# Substitutions in an antibody Fv against a YceI-like protein

The target is a lipid/polyisoprenoid-binding YceI-like domain-containing protein from Bacteroidota.

Target sequence (residues cited without a prefix): MKPILILLGLLFCAQGVAQKYYTKTGKIDFEASVAAFEPVKASHQAVTAILDTDTGDLAILALVKGFRFRNALMEEHFNENYAESDQYPKATFKGNLANFSTDDLGEVKTYTANGTLNFHGQSQEITTKVKLRPEGSTHVLETAFSVAPETFGIEIPSVVSEKISKQINIDVVLTLIKK

Starting Fv (heavy chain H: and light chain L:, each numbered sequentially): VH: QVQLQQSGPGLVKPSGTLSLTCAVSGASINVGIKWSWVRQSPGRGLEWIGGIRVGVPIKYSPSLKSRVTMSVDQPKNQFSLHLTSVTAADTAVYYCARERRGALYWGQGTLVTVSS VL: DIQLTQSPSSLSVSVGDRVTITCRASQALLSPIAWYQQKPGKAPKLLLYANSNLGSGVPSRFSGSGSGTDFTLTISSLQPEDFATYYCQHSNKQIFFGGGTKVEIK

Here is the predicted structure of the unmutated complex.
């Protein structure tokens, strides 16, 4: 009697994977520079994000200590004196892309995103334009918006206030892959 | 290691001003650290009075804001509390504290009694 | 304003007992809480910060958990020196304290 190998275990593919796109290496840049002074800017390269393509729900998470400044002393002051990252370790956004449809994933499209940004123990409603474009097997999500530090309870000491912009420009780039 | 040493009178007359000082050693008060005053009474438990961070406006408890002032003496590395128009309800143990990571590291406490 | 409600307000326990103290916030918190131990005539001592991190010199029988509105302090095996009053605290713009929980050794 010849032994016959039967591979029946492969009939149960990994089912139940949600239709979600995600990244763990998303990018957030912020800039608070004033032209006459040393640049005040930082970059984060380890941002986590999930887009639920069934609902258009978007969630973004950045560990605040992941923001890198070129100047190490400026980075220390950011974490200790402004963001207080030991007390408020996370920046989060939870929102929705209005009128999102998976049928549009193959094309470049701009959505209005509405959601809540939590940072430094404060919640703020943010509305921003989000551009989503296909790139090979991925989708690139881009958005930019501005915030004032005082809306997040961040007070700029008077001795440095002329060196730091009153509006913080934020740029987000997420290269999303299918989960 | 940071240490907090409180000083000031333990007896204050009604309508008077309560004044306390907290001397800091082992850290500079002008290095972006948060400092607080807290009081404790049998009837109200622990109550935050206000907080200092050098270079930004001092924060006061809304319930005490009209009667409280706080100040910093940077050369002496000290910060102080003044509470005006005191009554018997202000009798409490008063603490200064360092705030770090949302938690407090407390001084020894000073019992202040408001009595004629 | 945030209100922190501790329960129970007091309890009577035996050495070796597992003790759980709760702190409930009146709304979801955007920053973590701290826990303090206070013995009579002494200043409060930090036990836990950031919900669950042990303070300096604090024995590992103390632990903390929770998020949102509900937080707990646990003493896994009560020791005679754990007789004290315990407070929770939240810091965000202002500082708020719980009403305290007095732990008495039976």

All structures and binding outcomes described here come from computation, not from experiment.

Mutant 1. H:R53Q+H:P57K alters CDR-H2 of the starting Fv, the initial parent. H:R53 hydrogen-bonds to the backbone of target N81, and H:P57 grazes E155. The pair is predicted to weaken binding greatly and is dropped. The mutant cannot be placed reliably on the target, so its contacts are unknown. Losing the arginine's hydrogen bond and its positive charge near acidic target residues may be responsible, but neither substitution is tested alone.

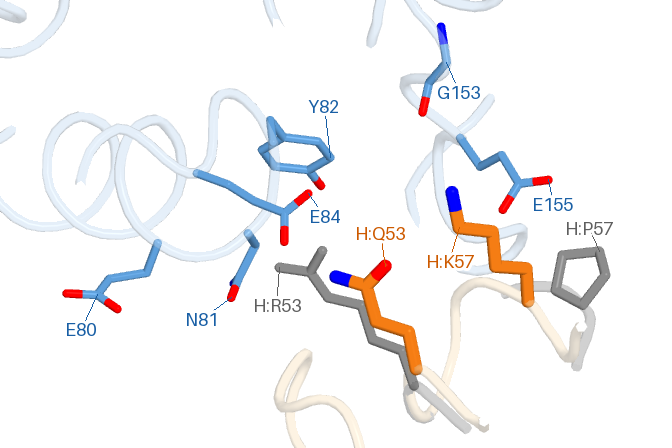
H:R53Q+H:P57K laid onto the parent's pose, with old side chains gray, new ones orange, and target E80, N81, Y82, E84, G153 and E155 blue. The close-ups each come from a single predicted structure, whose polar contacts are dashed; a bond that most other predictions lack is treated as absent in the text.

Mutant 2. L:L30Q replaces a CDR-L1 leucine that rests against G121 and Q122. Predicted binding is much weaker, and the parent stays. No dependable model of the complex emerges. Glutamine is similar in size but polar, which suggests that this patch prefers a nonpolar side chain.

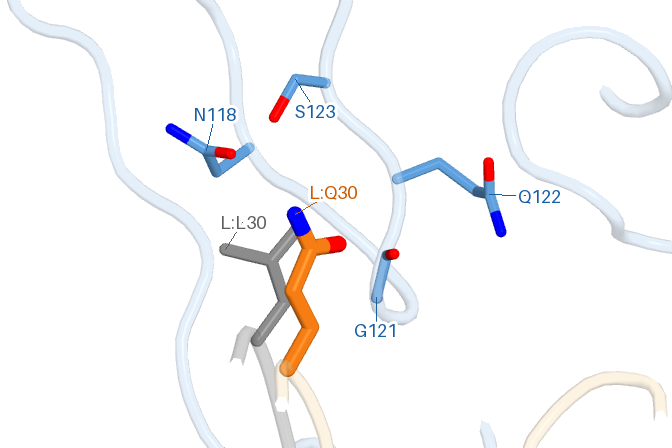
L:L30Q with target N118, G121, Q122 and S123.

Mutant 3. H:G32M+L:A50S+L:S91N spans CDR-H1, CDR-L2 and CDR-L3. H:G32 only brushes N81, L:A50 has no persistent contact, and the L:S91 backbone hydrogen-bonds to Q87. The combination is predicted to strengthen binding and becomes the parent. H:M32 lies against target H77 and N81 and bonds to N81 through its backbone. L:S50 hydrogen-bonds to the D86 backbone, while L:N91 keeps the bond to Q87. The added packing and hydrogen bonding plausibly outweigh a new approach of like charges, H:E99 and E84, though no single substitution can be credited.

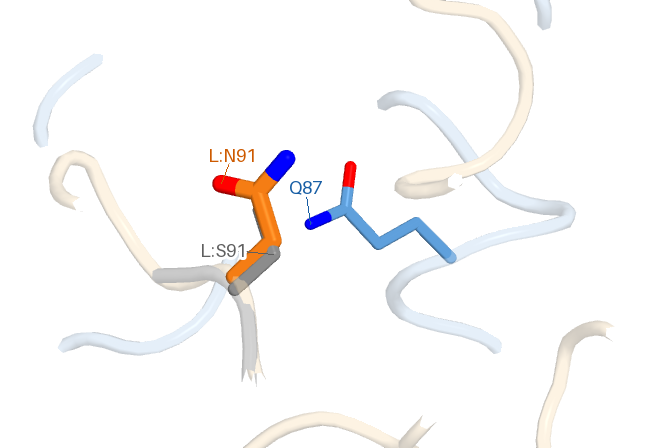
L:S91N beside target Q87.

Mutant 4. L:S50G+L:N91S changes the serine bonded to the D86 backbone and the asparagine whose backbone bonds to Q87. This mutant is predicted to weaken binding and is not kept. L:S91 preserves the Q87 bond, but L:G50 loses steady contact with the target. Although H:E99 is no longer close to E84, that relief apparently does not compensate. The missing D86 bond is a likely cause, with a contribution from L:N91S still possible.

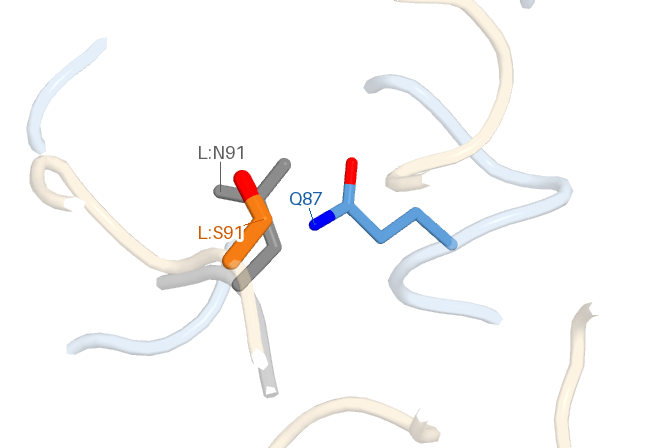
L:N91S beside target Q87.

Mutant 5. L:N91W puts tryptophan at the CDR-L3 position whose backbone bonds to Q87. A large loss of binding is predicted, leaving the parent unchanged. The model finds no convincing bound arrangement. Since serine and asparagine both fit here, the indole ring is probably too bulky for the space beside Q87 and Y88.

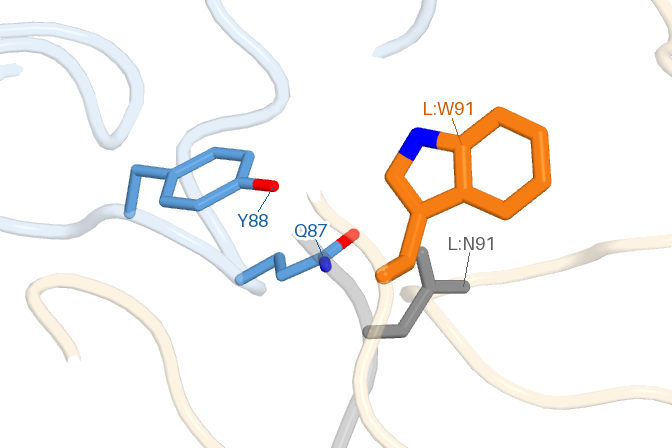
L:N91W with target Q87 and Y88.

Mutant 6. L:P32A replaces a CDR-L1 proline that leans on Q87. The substitution is predicted to strengthen binding greatly and is carried forward. L:A32 forms a main-chain hydrogen bond with the Q87 backbone and contacts P89. Nearby, L:S31 gains contact with Q87, L:S50 settles against D86, and L:N91 adds a hydrogen bond to Q87, while a backbone bond between H:G55 and S158 disappears. Alanine has the amide hydrogen that proline lacks, which probably lets the light chain pair more closely with this target loop.

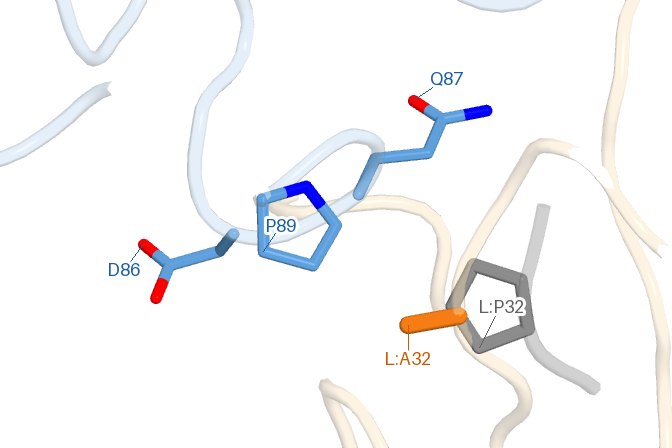
L:P32A with target D86, Q87 and P89.

Mutant 7. L:L30E+L:S31T changes neighboring CDR-L1 residues, the leucine touching G121 and the serine touching Q87 and Y88. Together they are predicted to weaken binding sharply, and neither is retained. L:E30 contacts N118 instead, and L:T31 keeps only Y88. L:A32 and L:N91 gain packing with Q87, and the H:G55 bond to S158 returns. A charge in place of leucine, a branched side chain in place of serine, or both may shift how the loop sits.

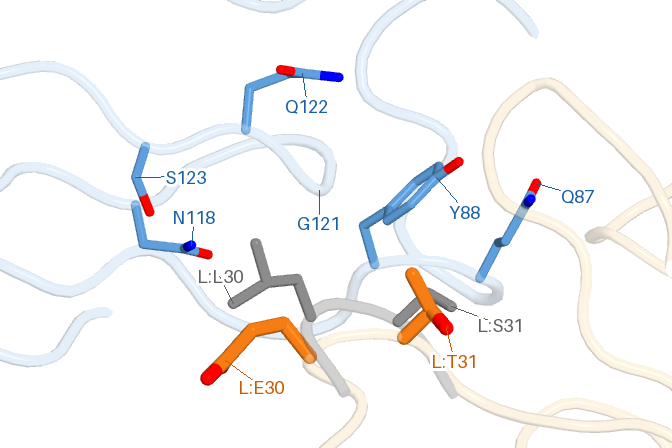
L:L30E+L:S31T with target Q87, Y88, N118, G121, Q122 and S123.

Mutant 8. L:L30A+L:Y49H+L:N91D alters the leucine on G121, a framework tyrosine against D86, and the asparagine hydrogen-bonded to Q87. Computed binding is far weaker, so the parent stands. L:A30 still reaches G121, but L:H49 loses D86, and L:D91 bonds to Q87 and Y88 only through its backbone. L:N92 loses its packing with G121, while H:V56 gains P157 and H:R100 gains packing with E80. Removing the aromatic contact and adding a negative charge near D86 could each be costly, as could shortening the leucine.

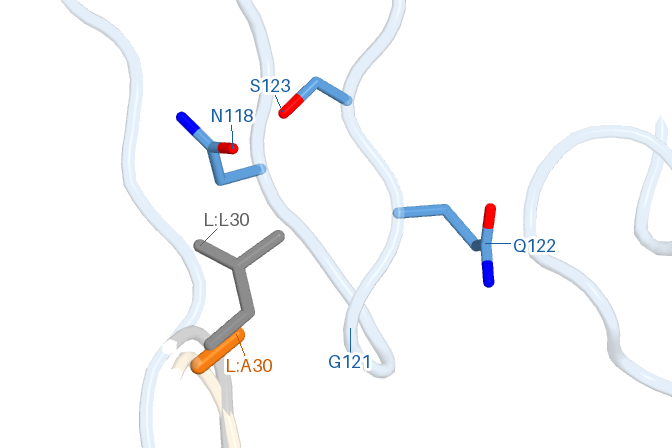
L:L30A with target N118, G121, Q122 and S123.

Mutant 9. L:S31L exchanges the serine that lies against Q87 and Y88. Leucine is predicted to weaken binding substantially and is discarded. L:L31 touches only Y88, L:N91 gives up a hydrogen bond to Q87, and L:N92 no longer packs against G121. New contacts of L:A32 with Q87, H:V56 with P157 and H:G55 with S158 do not compensate. Threonine also lost Q87 here, suggesting that the site needs a small side chain.

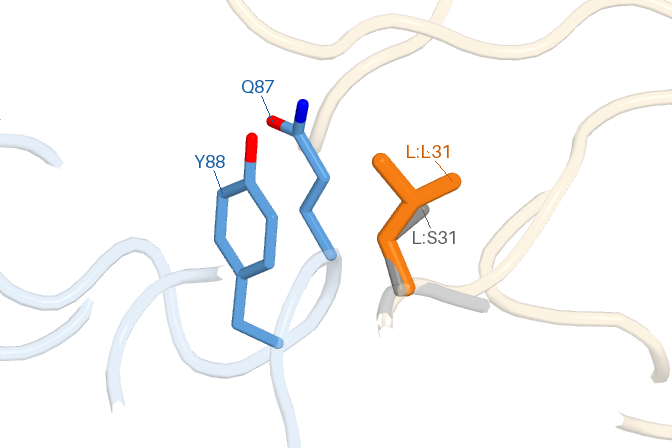
L:S31L with target Q87 and Y88.

Mutant 10. H:V56I enlarges a CDR-H2 valine that rests on E155. Predicted binding is essentially unchanged, and the parent keeps valine. Isoleucine makes the same contact, so its extra carbon seems to find nothing further to engage.

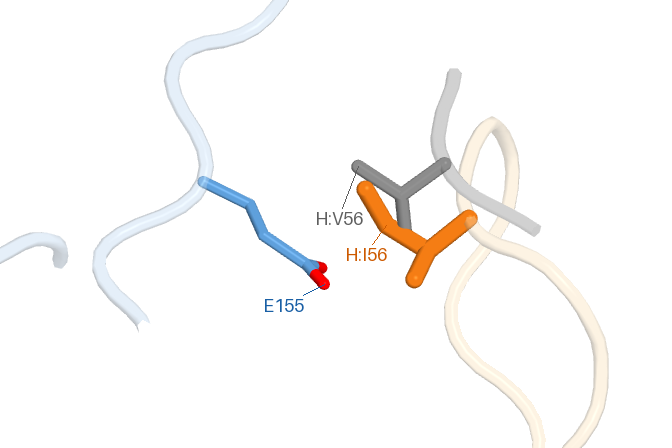
H:V56I beside target E155.

Mutant 11. H:R100N replaces the CDR-H3 arginine that forms a salt bridge with E80. The substitution is predicted to leave binding about the same and is not adopted. H:N100 has no lasting target contact. The bridge therefore appears to contribute little, perhaps because desolvating the charges offsets their attraction.

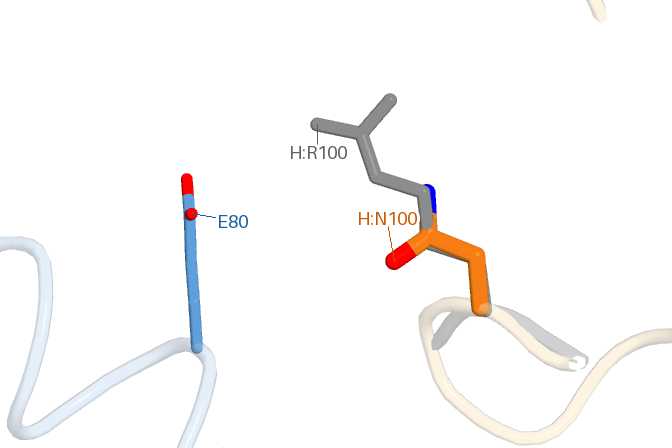
H:R100N beside target E80.

Mutant 12. H:E99I+H:G102H+L:N92T changes CDR-H3 and CDR-L3. H:E99 and H:G102 only skim Q87, whereas L:N92 nestles against Y88 and G121, hydrogen-bonding to Y88 and to the G121 backbone. The set is predicted to weaken binding severely and is rejected. No reliable complex is obtained. Threonine may be unable to reproduce the asparagine's bridging bonds, although crowding from the heavy-chain substitutions is also possible.

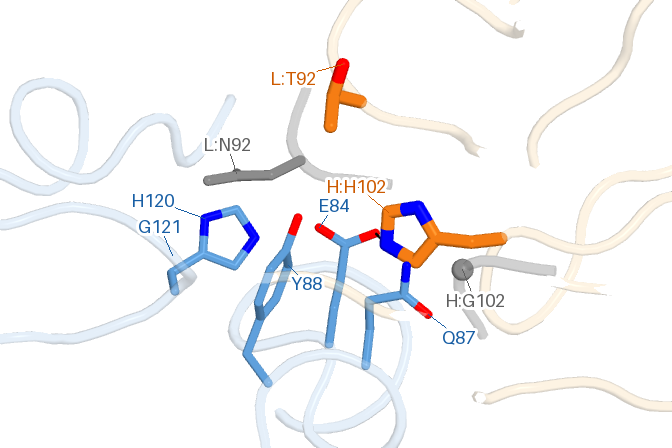
L:N92T+H:G102H with target E84, Q87, Y88, H120 and G121.

Mutant 13. H:K59N replaces a CDR-H2 lysine salt-bridged to E155. Little change in binding is predicted, and the parent is retained. H:N59 makes no steady contact with the target. Like the bridge to E80, this ion pair seems dispensable.

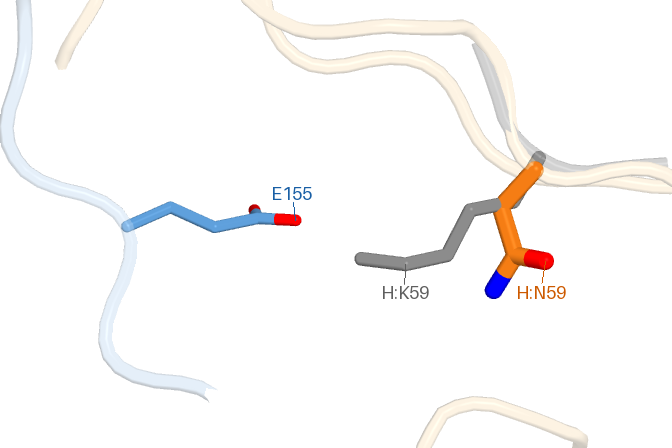
H:K59N beside target E155.

Mutant 14. L:L30Q+L:S50A changes the leucine on G121 and the serine that touches D86 and bonds to its backbone. The pair is predicted to weaken binding and is set aside. Unlike in mutant 2, the glutamine variant can be placed on the target, with L:Q30 touching G121 and bonding to the Q122 backbone. L:A50 stays against D86 without the hydrogen bond. L:A32 gains packing with Q87, and backbone bonds form from L:N91 to Y88 and from H:G55 to S158. These gains apparently cannot replace the serine hydroxyl, the leucine's nonpolar surface, or both.

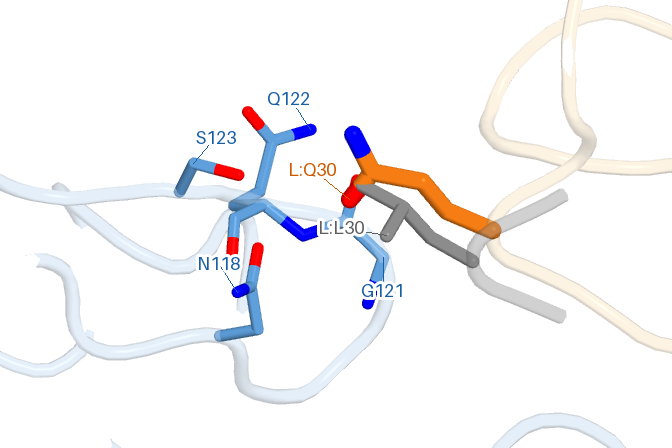
L:L30Q near target N118, G121, Q122 and S123.

Mutant 15. H:I33K+H:P57N alters residues in CDR-H1 and CDR-H2, neither of which holds a steady target contact in the parent. The pair is predicted to strengthen binding and is kept. H:N57 hydrogen-bonds to E155, while H:K33 makes no regular contact. H:M32 gains Y82 and P157, H:R53 forms a salt bridge with E84, and the H:K59 bridge to E155 is lost. The benefit may come from the new hydrogen bond or from resettling of the heavy-chain loops, and direct contacts do not explain any role for H:K33.

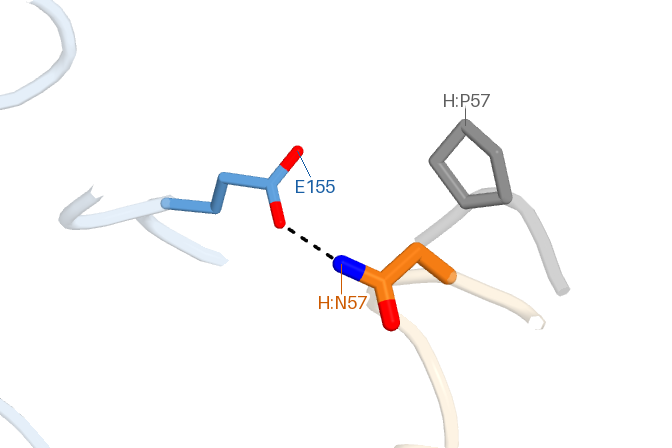
H:P57N beside target E155.

The best design overall is mutant 15, which carries H:G32M+H:I33K+H:P57N+L:P32A+L:A50S+L:S91N. Its interface is modelled with confidence, and it is predicted to bind far more strongly than the starting Fv.

Final Fv: VH: QVQLQQSGPGLVKPSGTLSLTCAVSGASINVMKKWSWVRQSPGRGLEWIGGIRVGVNIKYSPSLKSRVTMSVDQPKNQFSLHLTSVTAADTAVYYCARERRGALYWGQGTLVTVSS VL: DIQLTQSPSSLSVSVGDRVTITCRASQALLSAIAWYQQKPGKAPKLLLYSNSNLGSGVPSRFSGSGSGTDFTLTISSLQPEDFATYYCQHNNKQIFFGGGTKVEIK

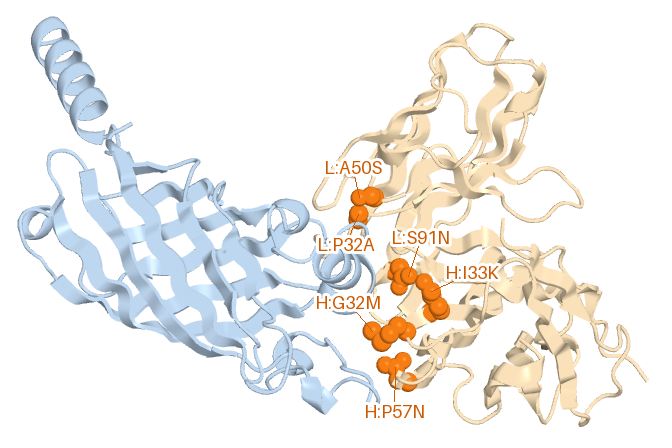
The whole final complex, with the target pale blue, the binder pale orange, and side chains that differ from the start shown as orange spheres.

The predictions favor a light chain fitted closely to the target loop from D86 to P89 and to the patch around G121. Single substitutions give the clearest support to alanine, with its free backbone amide, at L:32, a small serine at L:31, and a nonpolar leucine at L:30. Combined substitutions suggest keeping a hydroxyl at L:50 and tyrosine at L:49 for D86, a compact neutral residue at L:91 for Q87, and asparagine at L:92 to link Y88 and G121.

On the heavy chain, the favored model has methionine at H:32 against N81, Y82 and P157, a polar amide at H:57 for E155, and positive side chains at H:34 and H:53 facing E84, although none of these is tested alone. The salt bridges from H:R100 and H:K59, and extra bulk at H:56, make little predicted difference. The predictions argue against proline at L:32, larger side chains at L:31, tryptophan at L:91, and polar or charged replacements at L:30.